Point mutations in a nanobody against a rubrerythrin domain protein

The target is a rubrerythrin diiron-binding domain-containing protein from Eubacteriales.

Target sequence: MDMKHGISITTRDRLLRAFEDSMELVRDYQCYSSEIEDDKRVFDVFKEFAEDEGTHASKLLEILKEYDAK

Starting nanobody, numbered sequentially along the chain: QGQLVESGGGLVQPGGSLRLSCADAGDDIEYYAMAWYRQAPGKERELVARIGIAGITTYADFVKGRFTISRDNAKSTLYLQMNSLKPEDTAMYYCARIVHSSSSGDDIIYWGQGTRVTVSA

Computed backbone of the complex, before any changes:
């Protein structure tokens, strides 16, 4: 296959991918924190990171909505 | 964007309980921090409780463990369980969706219409 015919990746494509990846991390951090019973510090870090990543996802989603509002 | 509609307010005696609900007609509260605010006559709107996207909650000092914020993402509904109500809790209670704007760097708050809570002395 000739890789020179690759797909052009748009800014909207990058935004969508990043939003989806961020939400996957939110869910992962929530899951990890809910499974940790033996180390409160790590439990707290994962809860904090879940919220931080949620903020990233929310910001990306708002930009995506602007792109889709023509 | 959706419209936030609060319900569950009413008249209650001191020491009573109420559960406020807030539904989003646009149905996507999952991706936003949500909050309850209140405004008593002649006072400014003040935060009561906030719940983050990942479920971390923050309460105003005056709540002192009496209220609990929660969300049900499947129903796109925010709740405020209010126990041990006092006359000073009398106010309009507003649901809020907090939207981060990357363009301005400022948060934008979308307000509901409010539901009235009256705690009779």
């Amino acid at each position: 296959m000739d890789m020179k015919h690759g797909i052009s990746i748009t800014t909207r494509d990058r935004l969508l991918r990043a939003f989806e990846d961020s939400m996957e991390l939110v869910r992962d951090y929530q899951c990890y924190s809910s499974e940790i019973e033996d180390d409160k510090r790590v439990f707290d870090v994962f809860k904090e990171f879940a919220e931080d990543e949620g903020t990233h996802a929310s910001k990306l989603l708002e930009i995506l909505k602007e792109y889709d509002a023509k | 964007q959706g419209q936030l509609v609060e319900s569950g307010g009413g008249l209650v005696q001191p020491g009573g309980s109420l559960r406020l609900s807030c539904a989003d007609a646009g149905d996507d509260i999952e991706y936003y921090a949500m909050a309850w605010y209140r405004q008593a006559p002649g006072k400014e709107r003040e935060l009561v409780a906030r719940i983050g996207i990942a479920g971390i909650t923050t309460y105003a000092d005056f709540v002192k463990g009496r209220f609990t914020i929660s969300r049900d993402n499947a129903k796109s509904t925010l709740y405020l369980q209010m126990n041990s109500l006092k006359p000073e809790d009398t106010a309009m209670y507003y649901c809020a969706r907090i939207v981060h704007s990357s363009s301005s760097g400022d948060d934008i708050i979308y307000w509901g219409q409010g539901t009235r809570v009256t705690v009779s002395a």

All structures and outcomes here are computed, coming from assessments of predicted interfaces rather than from measurements.

Step 1. Y32L, in CDR1, makes the nanobody less likely to bind, by the model. The tyrosine lies against target L61 and E62 and hydrogen-bonds to E62 and K65. Leucine cannot make those bonds, which may be why the mutant has no reliable placement. The starting design remains the template, the best design so far.

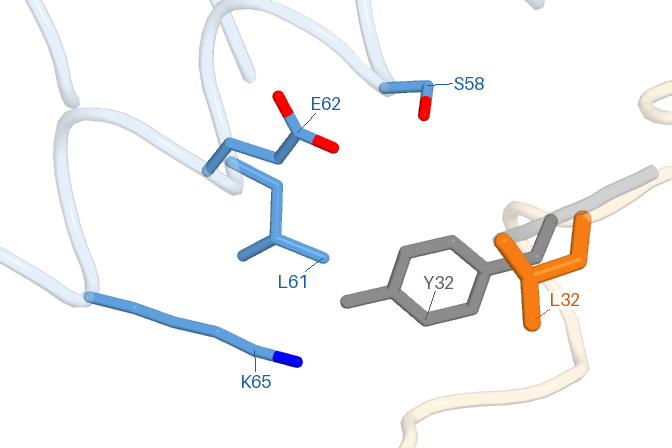
Y32L beside target S58, L61, E62 and K65, with the old side chain gray, the new one orange and target residues blue. In every panel, a dashed line is a polar contact in that particular model; the text goes by what most predictions agree on, which may be fewer bonds.

Step 2. G52D, in CDR2, lowers the predicted chance of binding. The glycine only grazes target E51, and with aspartate the model cannot settle on a pose. There may be little room for a side chain here, particularly a negative one next to a glutamate.

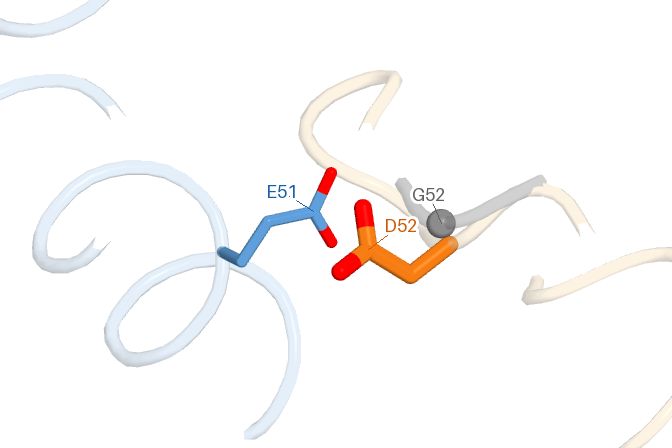
G52D near target E51, with the variant laid onto the template's pose.

Step 3. G52H also leaves binding less likely in the model. The glancing contact with target E51 again gives way to an uncertain placement. Since histidine is not acidic, crowding or a backbone shape that needs glycine would explain both results better than charge alone.

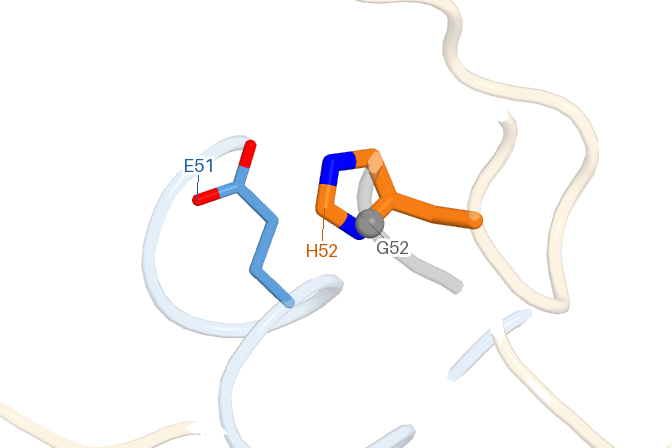
G52H beside target E51.

Step 4. With V99H, in CDR3, the modelled likelihood of binding is about the same. Valine rests on target E62, whereas histidine, in a shifted pose, contacts T55, S58 and K59 and hydrogen-bonds to S58 and E62. Binder H100 and S102 gain hydrogen bonds to target T55 and E48, respectively. However, binder I53 and A54 lose their backbone bonds to target E51, and A54 leaves target A50. The gains in CDR3 seem to cancel the losses in CDR2, and the template stays.

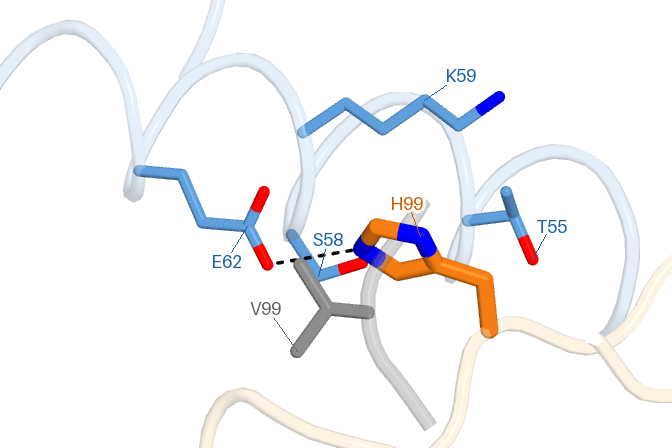
V99H with target T55, S58, K59 and E62, the old binder laid onto the new pose.

Step 5. Y32I is less likely to bind, according to the model. No dependable pose emerges. Like leucine, isoleucine is hydrophobic but lacks the reach and the hydroxyl that let tyrosine bond to target E62 and K65.

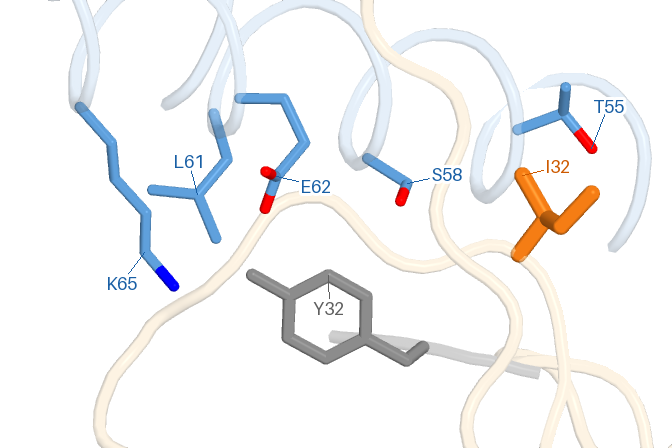
Y32I laid onto the template's pose, near target S58, L61, E62 and K65.

Step 6. A54H, in CDR2, reduces the computed likelihood of binding. Alanine nestles against target A50 and E51, with its backbone bonded to E51. The histidine variant cannot be placed with confidence, perhaps because a ring is too bulky where the loop runs so close to the helix.

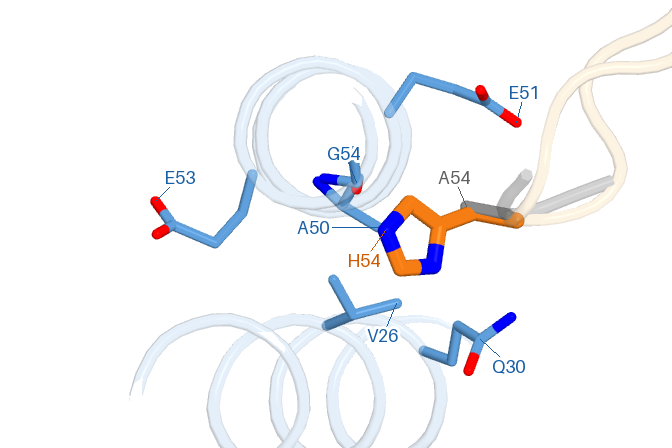
A54H laid onto the template's pose, near target V26, Q30, A50 and E51.

Step 7. For I53L, in CDR2, the model finds binding less likely. Isoleucine covers target G54 and bonds through its backbone to target E51, while the leucine variant has no convincing pose. The two side chains are the same size, so shape probably matters, specifically isoleucine's branch at the beta carbon.

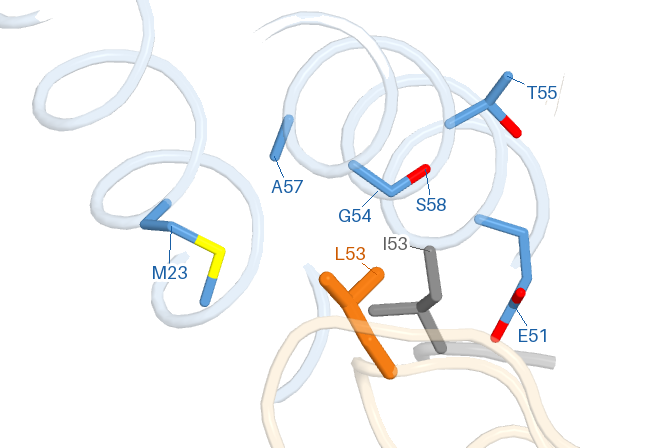
I53L among target M23, E51, G54, T55 and S58.

Step 8. Y32F gives a design the model considers less likely to bind. Its position on the target is uncertain even though the ring survives. Only the hydroxyl has gone, which suggests that the hydrogen bonds to target E62 and K65 are an important part of what tyrosine provides.

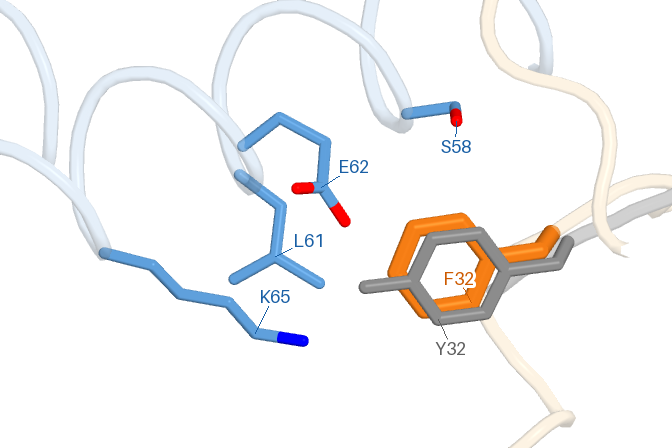
Y32F facing target S58, L61, E62 and K65.

Step 9. H100P, in CDR3, makes the nanobody more likely to bind, by the model. Histidine touches target T55 and K59, and proline keeps only T55, while binder E30 gains a salt bridge to target R27. The local contacts do not explain the gain, though proline may stiffen the loop in a useful shape. H100P joins the template.

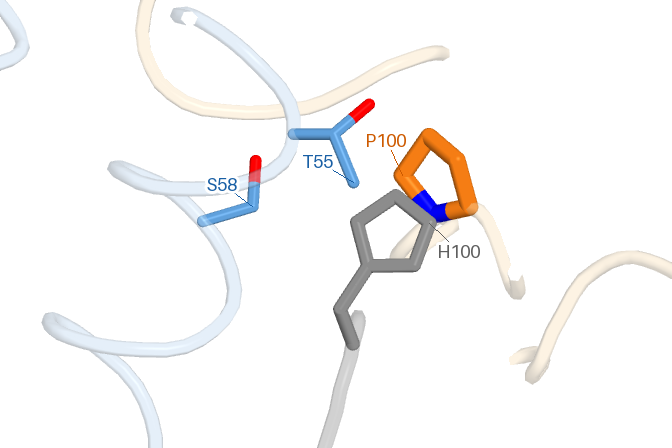
H100P with target T55 and S58, the old binder laid onto the new pose.

Step 10. A54Y sharply lowers the predicted likelihood of binding. In this template alanine fits against target Q30, A50 and E51 and keeps its backbone bond to E51. Tyrosine, like histidine, leaves no trustworthy pose, consistent with a space too tight for a ring.

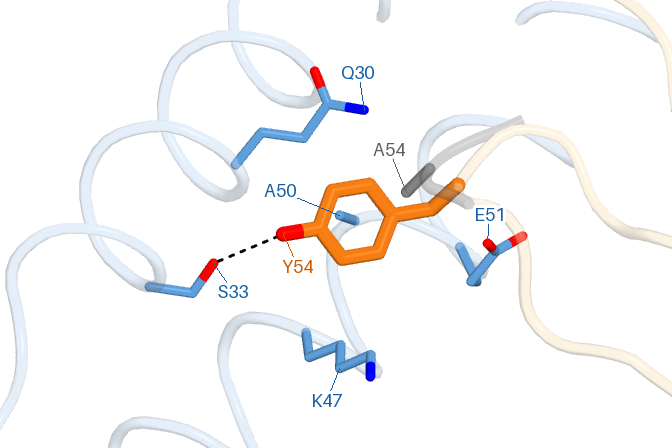
A54Y near target Q30, K47, A50 and E51.

Step 11. I56T, in CDR2, raises the predicted likelihood of binding. Isoleucine leans on target K47 and E51 and has a backbone bond to E51. Threonine gives up K47, retains the E51 interactions and adds a side-chain hydrogen bond to that glutamate. A hydroxyl probably suits this charged patch better than a hydrocarbon does. The template now carries I56T and H100P.

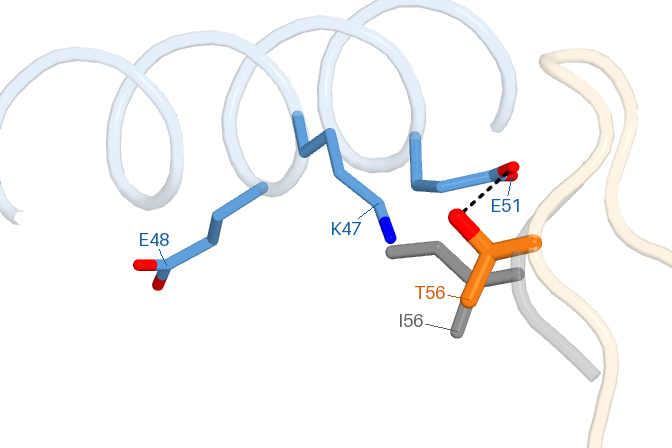
I56T beside target K47, E48 and E51.

Step 12. With Y32M, binding becomes less likely in the model. The template's tyrosine contacts target S58, L61 and E62 and bonds to E62 and K65, but methionine finds no lasting partner. The pose moves, binder R97 forms a salt bridge with target E62, and binder P100 leaves target T55. The new bridge apparently cannot make up for the losses.

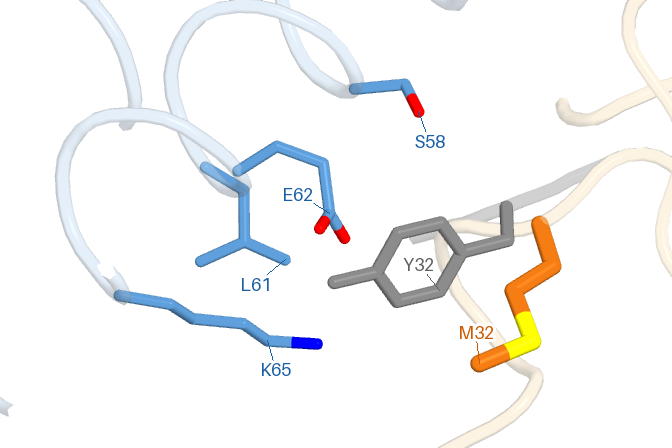
Y32M with target S58, L61, E62 and K65.

Step 13. Y32R is far less likely to bind, by the model. Arginine hydrogen-bonds to target S58 and forms a salt bridge with E62, but loses the ring's packing and brings a positive charge near target K65. Binder P100 also loses target T55. These costs seem to dominate, even though an unfavorable approach between binder R97 and target K65 is relieved.

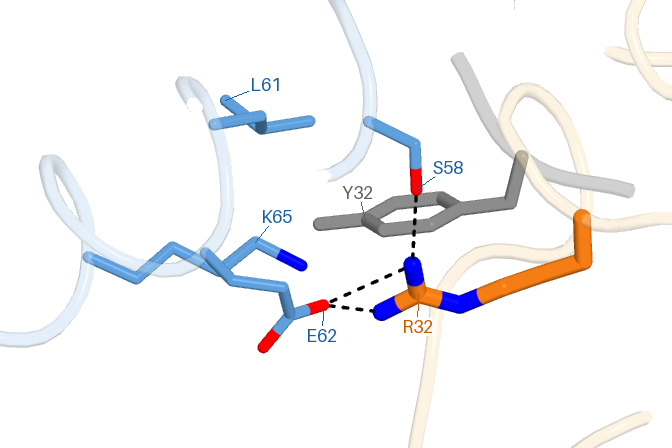
Y32R facing target S58, L61, E62 and K65.

Step 14. I53S makes predicted binding much less likely. Where isoleucine sits over target G54, the serine variant yields no reliable arrangement. A glycine in a helix leaves a shallow hollow, and serine is probably too small and polar to fill it.

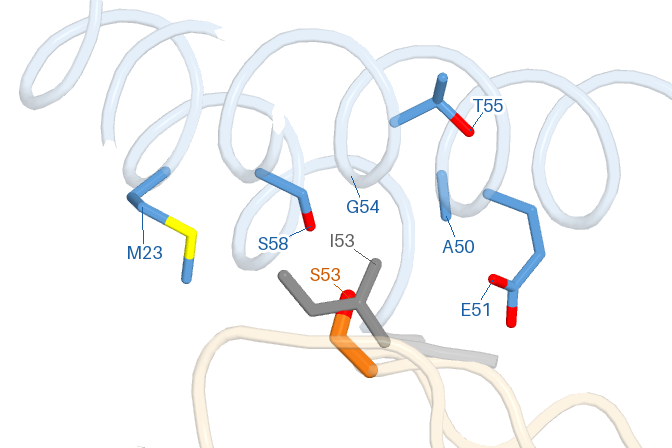
I53S laid onto the template's pose, near target M23, E51, G54 and T55.

Step 15. Y32W decreases the modelled chance of binding. Tryptophan spreads across target S58, L61, E62 and K65 without reproducing tyrosine's hydrogen bonds. Binder R97 gains a salt bridge to target E62, and binder P100 loses target T55. As with phenylalanine, an aromatic surface alone appears insufficient.

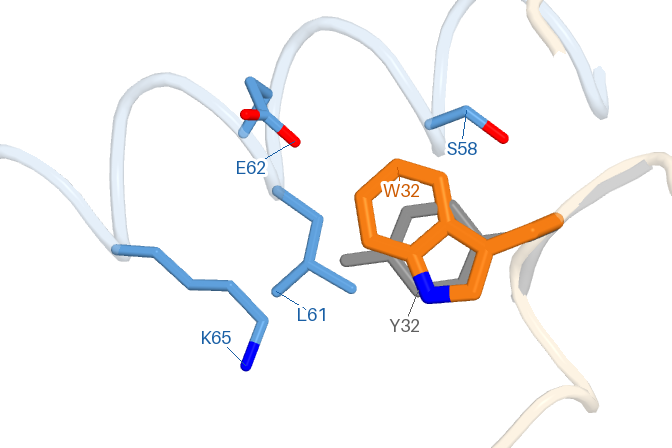
Y32W beside target S58, L61, E62 and K65.

Step 16. After Y32V, the model rates binding as far less likely. It finds no secure pose, presumably because this short side chain supplies neither the ring's contact with the target helix nor its bonds to E62 and K65.

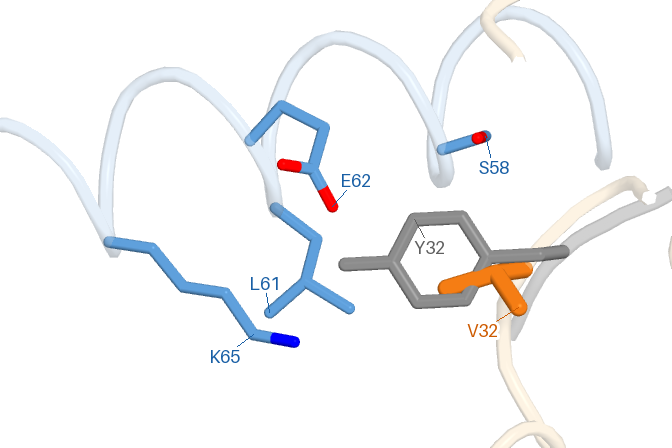
Y32V near target S58, L61, E62 and K65.

Step 17. I53V is more likely to bind, according to the model. Valine preserves the contact with target G54 and the backbone bond to E51, and now also meets target M23 and V26. Trimming a carbon while keeping the beta branch may let it seat better against this hydrophobic patch. I53V is added to the template.

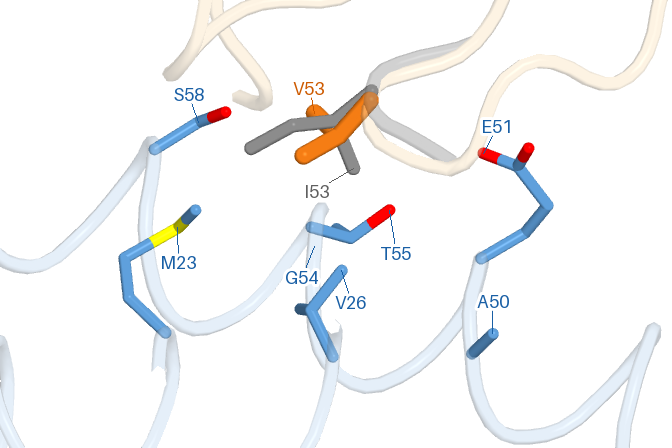
I53V among target M23, V26, E51 and G54.

Step 18. V53Y leaves the nanobody much less likely to bind in the model. Tyrosine still touches target V26 and G54, and its backbone bonds to Q30 as well as E51, but the M23 contact disappears. Binder A54 loses its backbone bond to target Q30 and its contact with A50. Binder V99 moves from target E62 to K59, and binder I109 takes up E62. The large ring seems to disturb the seating of both CDR2 and CDR3, and the template keeps valine.

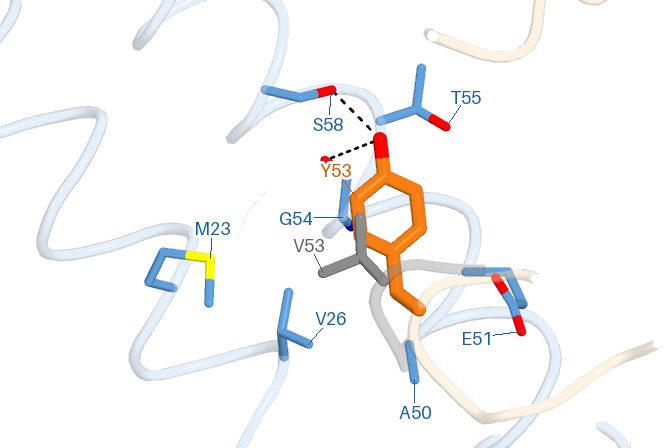
V53Y among target M23, V26, A50, E51 and G54.

The best design combines I53V, I56T and H100P. By the model it is far more likely to bind than the starting nanobody, and its interface is predicted with moderate confidence.

Final sequence: QGQLVESGGGLVQPGGSLRLSCADAGDDIEYYAMAWYRQAPGKERELVARIGVAGTTTYADFVKGRFTISRDNAKSTLYLQMNSLKPEDTAMYYCARIVPSSSSGDDIIYWGQGTRVTVSA

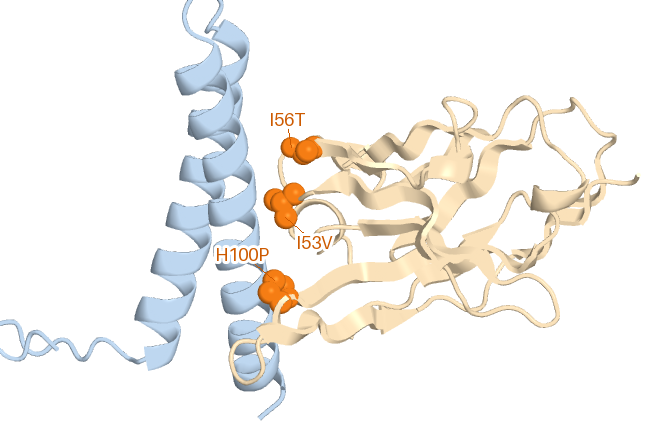
The final complex, with the target pale blue, the binder pale orange and the side chains changed by I53V, I56T and H100P as orange spheres.

The predictions favor a binder that holds this helical surface through CDR1 and CDR2. In CDR1, position 32 needs tyrosine, with a ring to lie along target S58, L61 and E62 and a hydroxyl to bond to E62 and K65. Every aliphatic, aromatic or basic replacement tried does worse. Binder Y31 covers target F19, M23 and L61, and binder D28 and E30 form salt bridges with target K65 and R27, respectively, though no mutation tests these positions.

In CDR2, the backbone of binder residues 53 to 56 hydrogen-bonds to target E51, and compact side chains are favored around it: glycine at 52, the small, beta-branched, hydrophobic valine at 53, alanine at 54 and threonine, with its hydroxyl, at 56. CDR3 looks more tolerant, with valine and histidine about equal at 99 and proline preferred to histidine at 100.

The predictions argue against aspartate or histidine at 52, rings at 53 or 54, and leucine or serine at 53. They also give no reason to pursue a new hydrogen bond or salt bridge at the expense of binder Y32 or the CDR2 hold on target E51.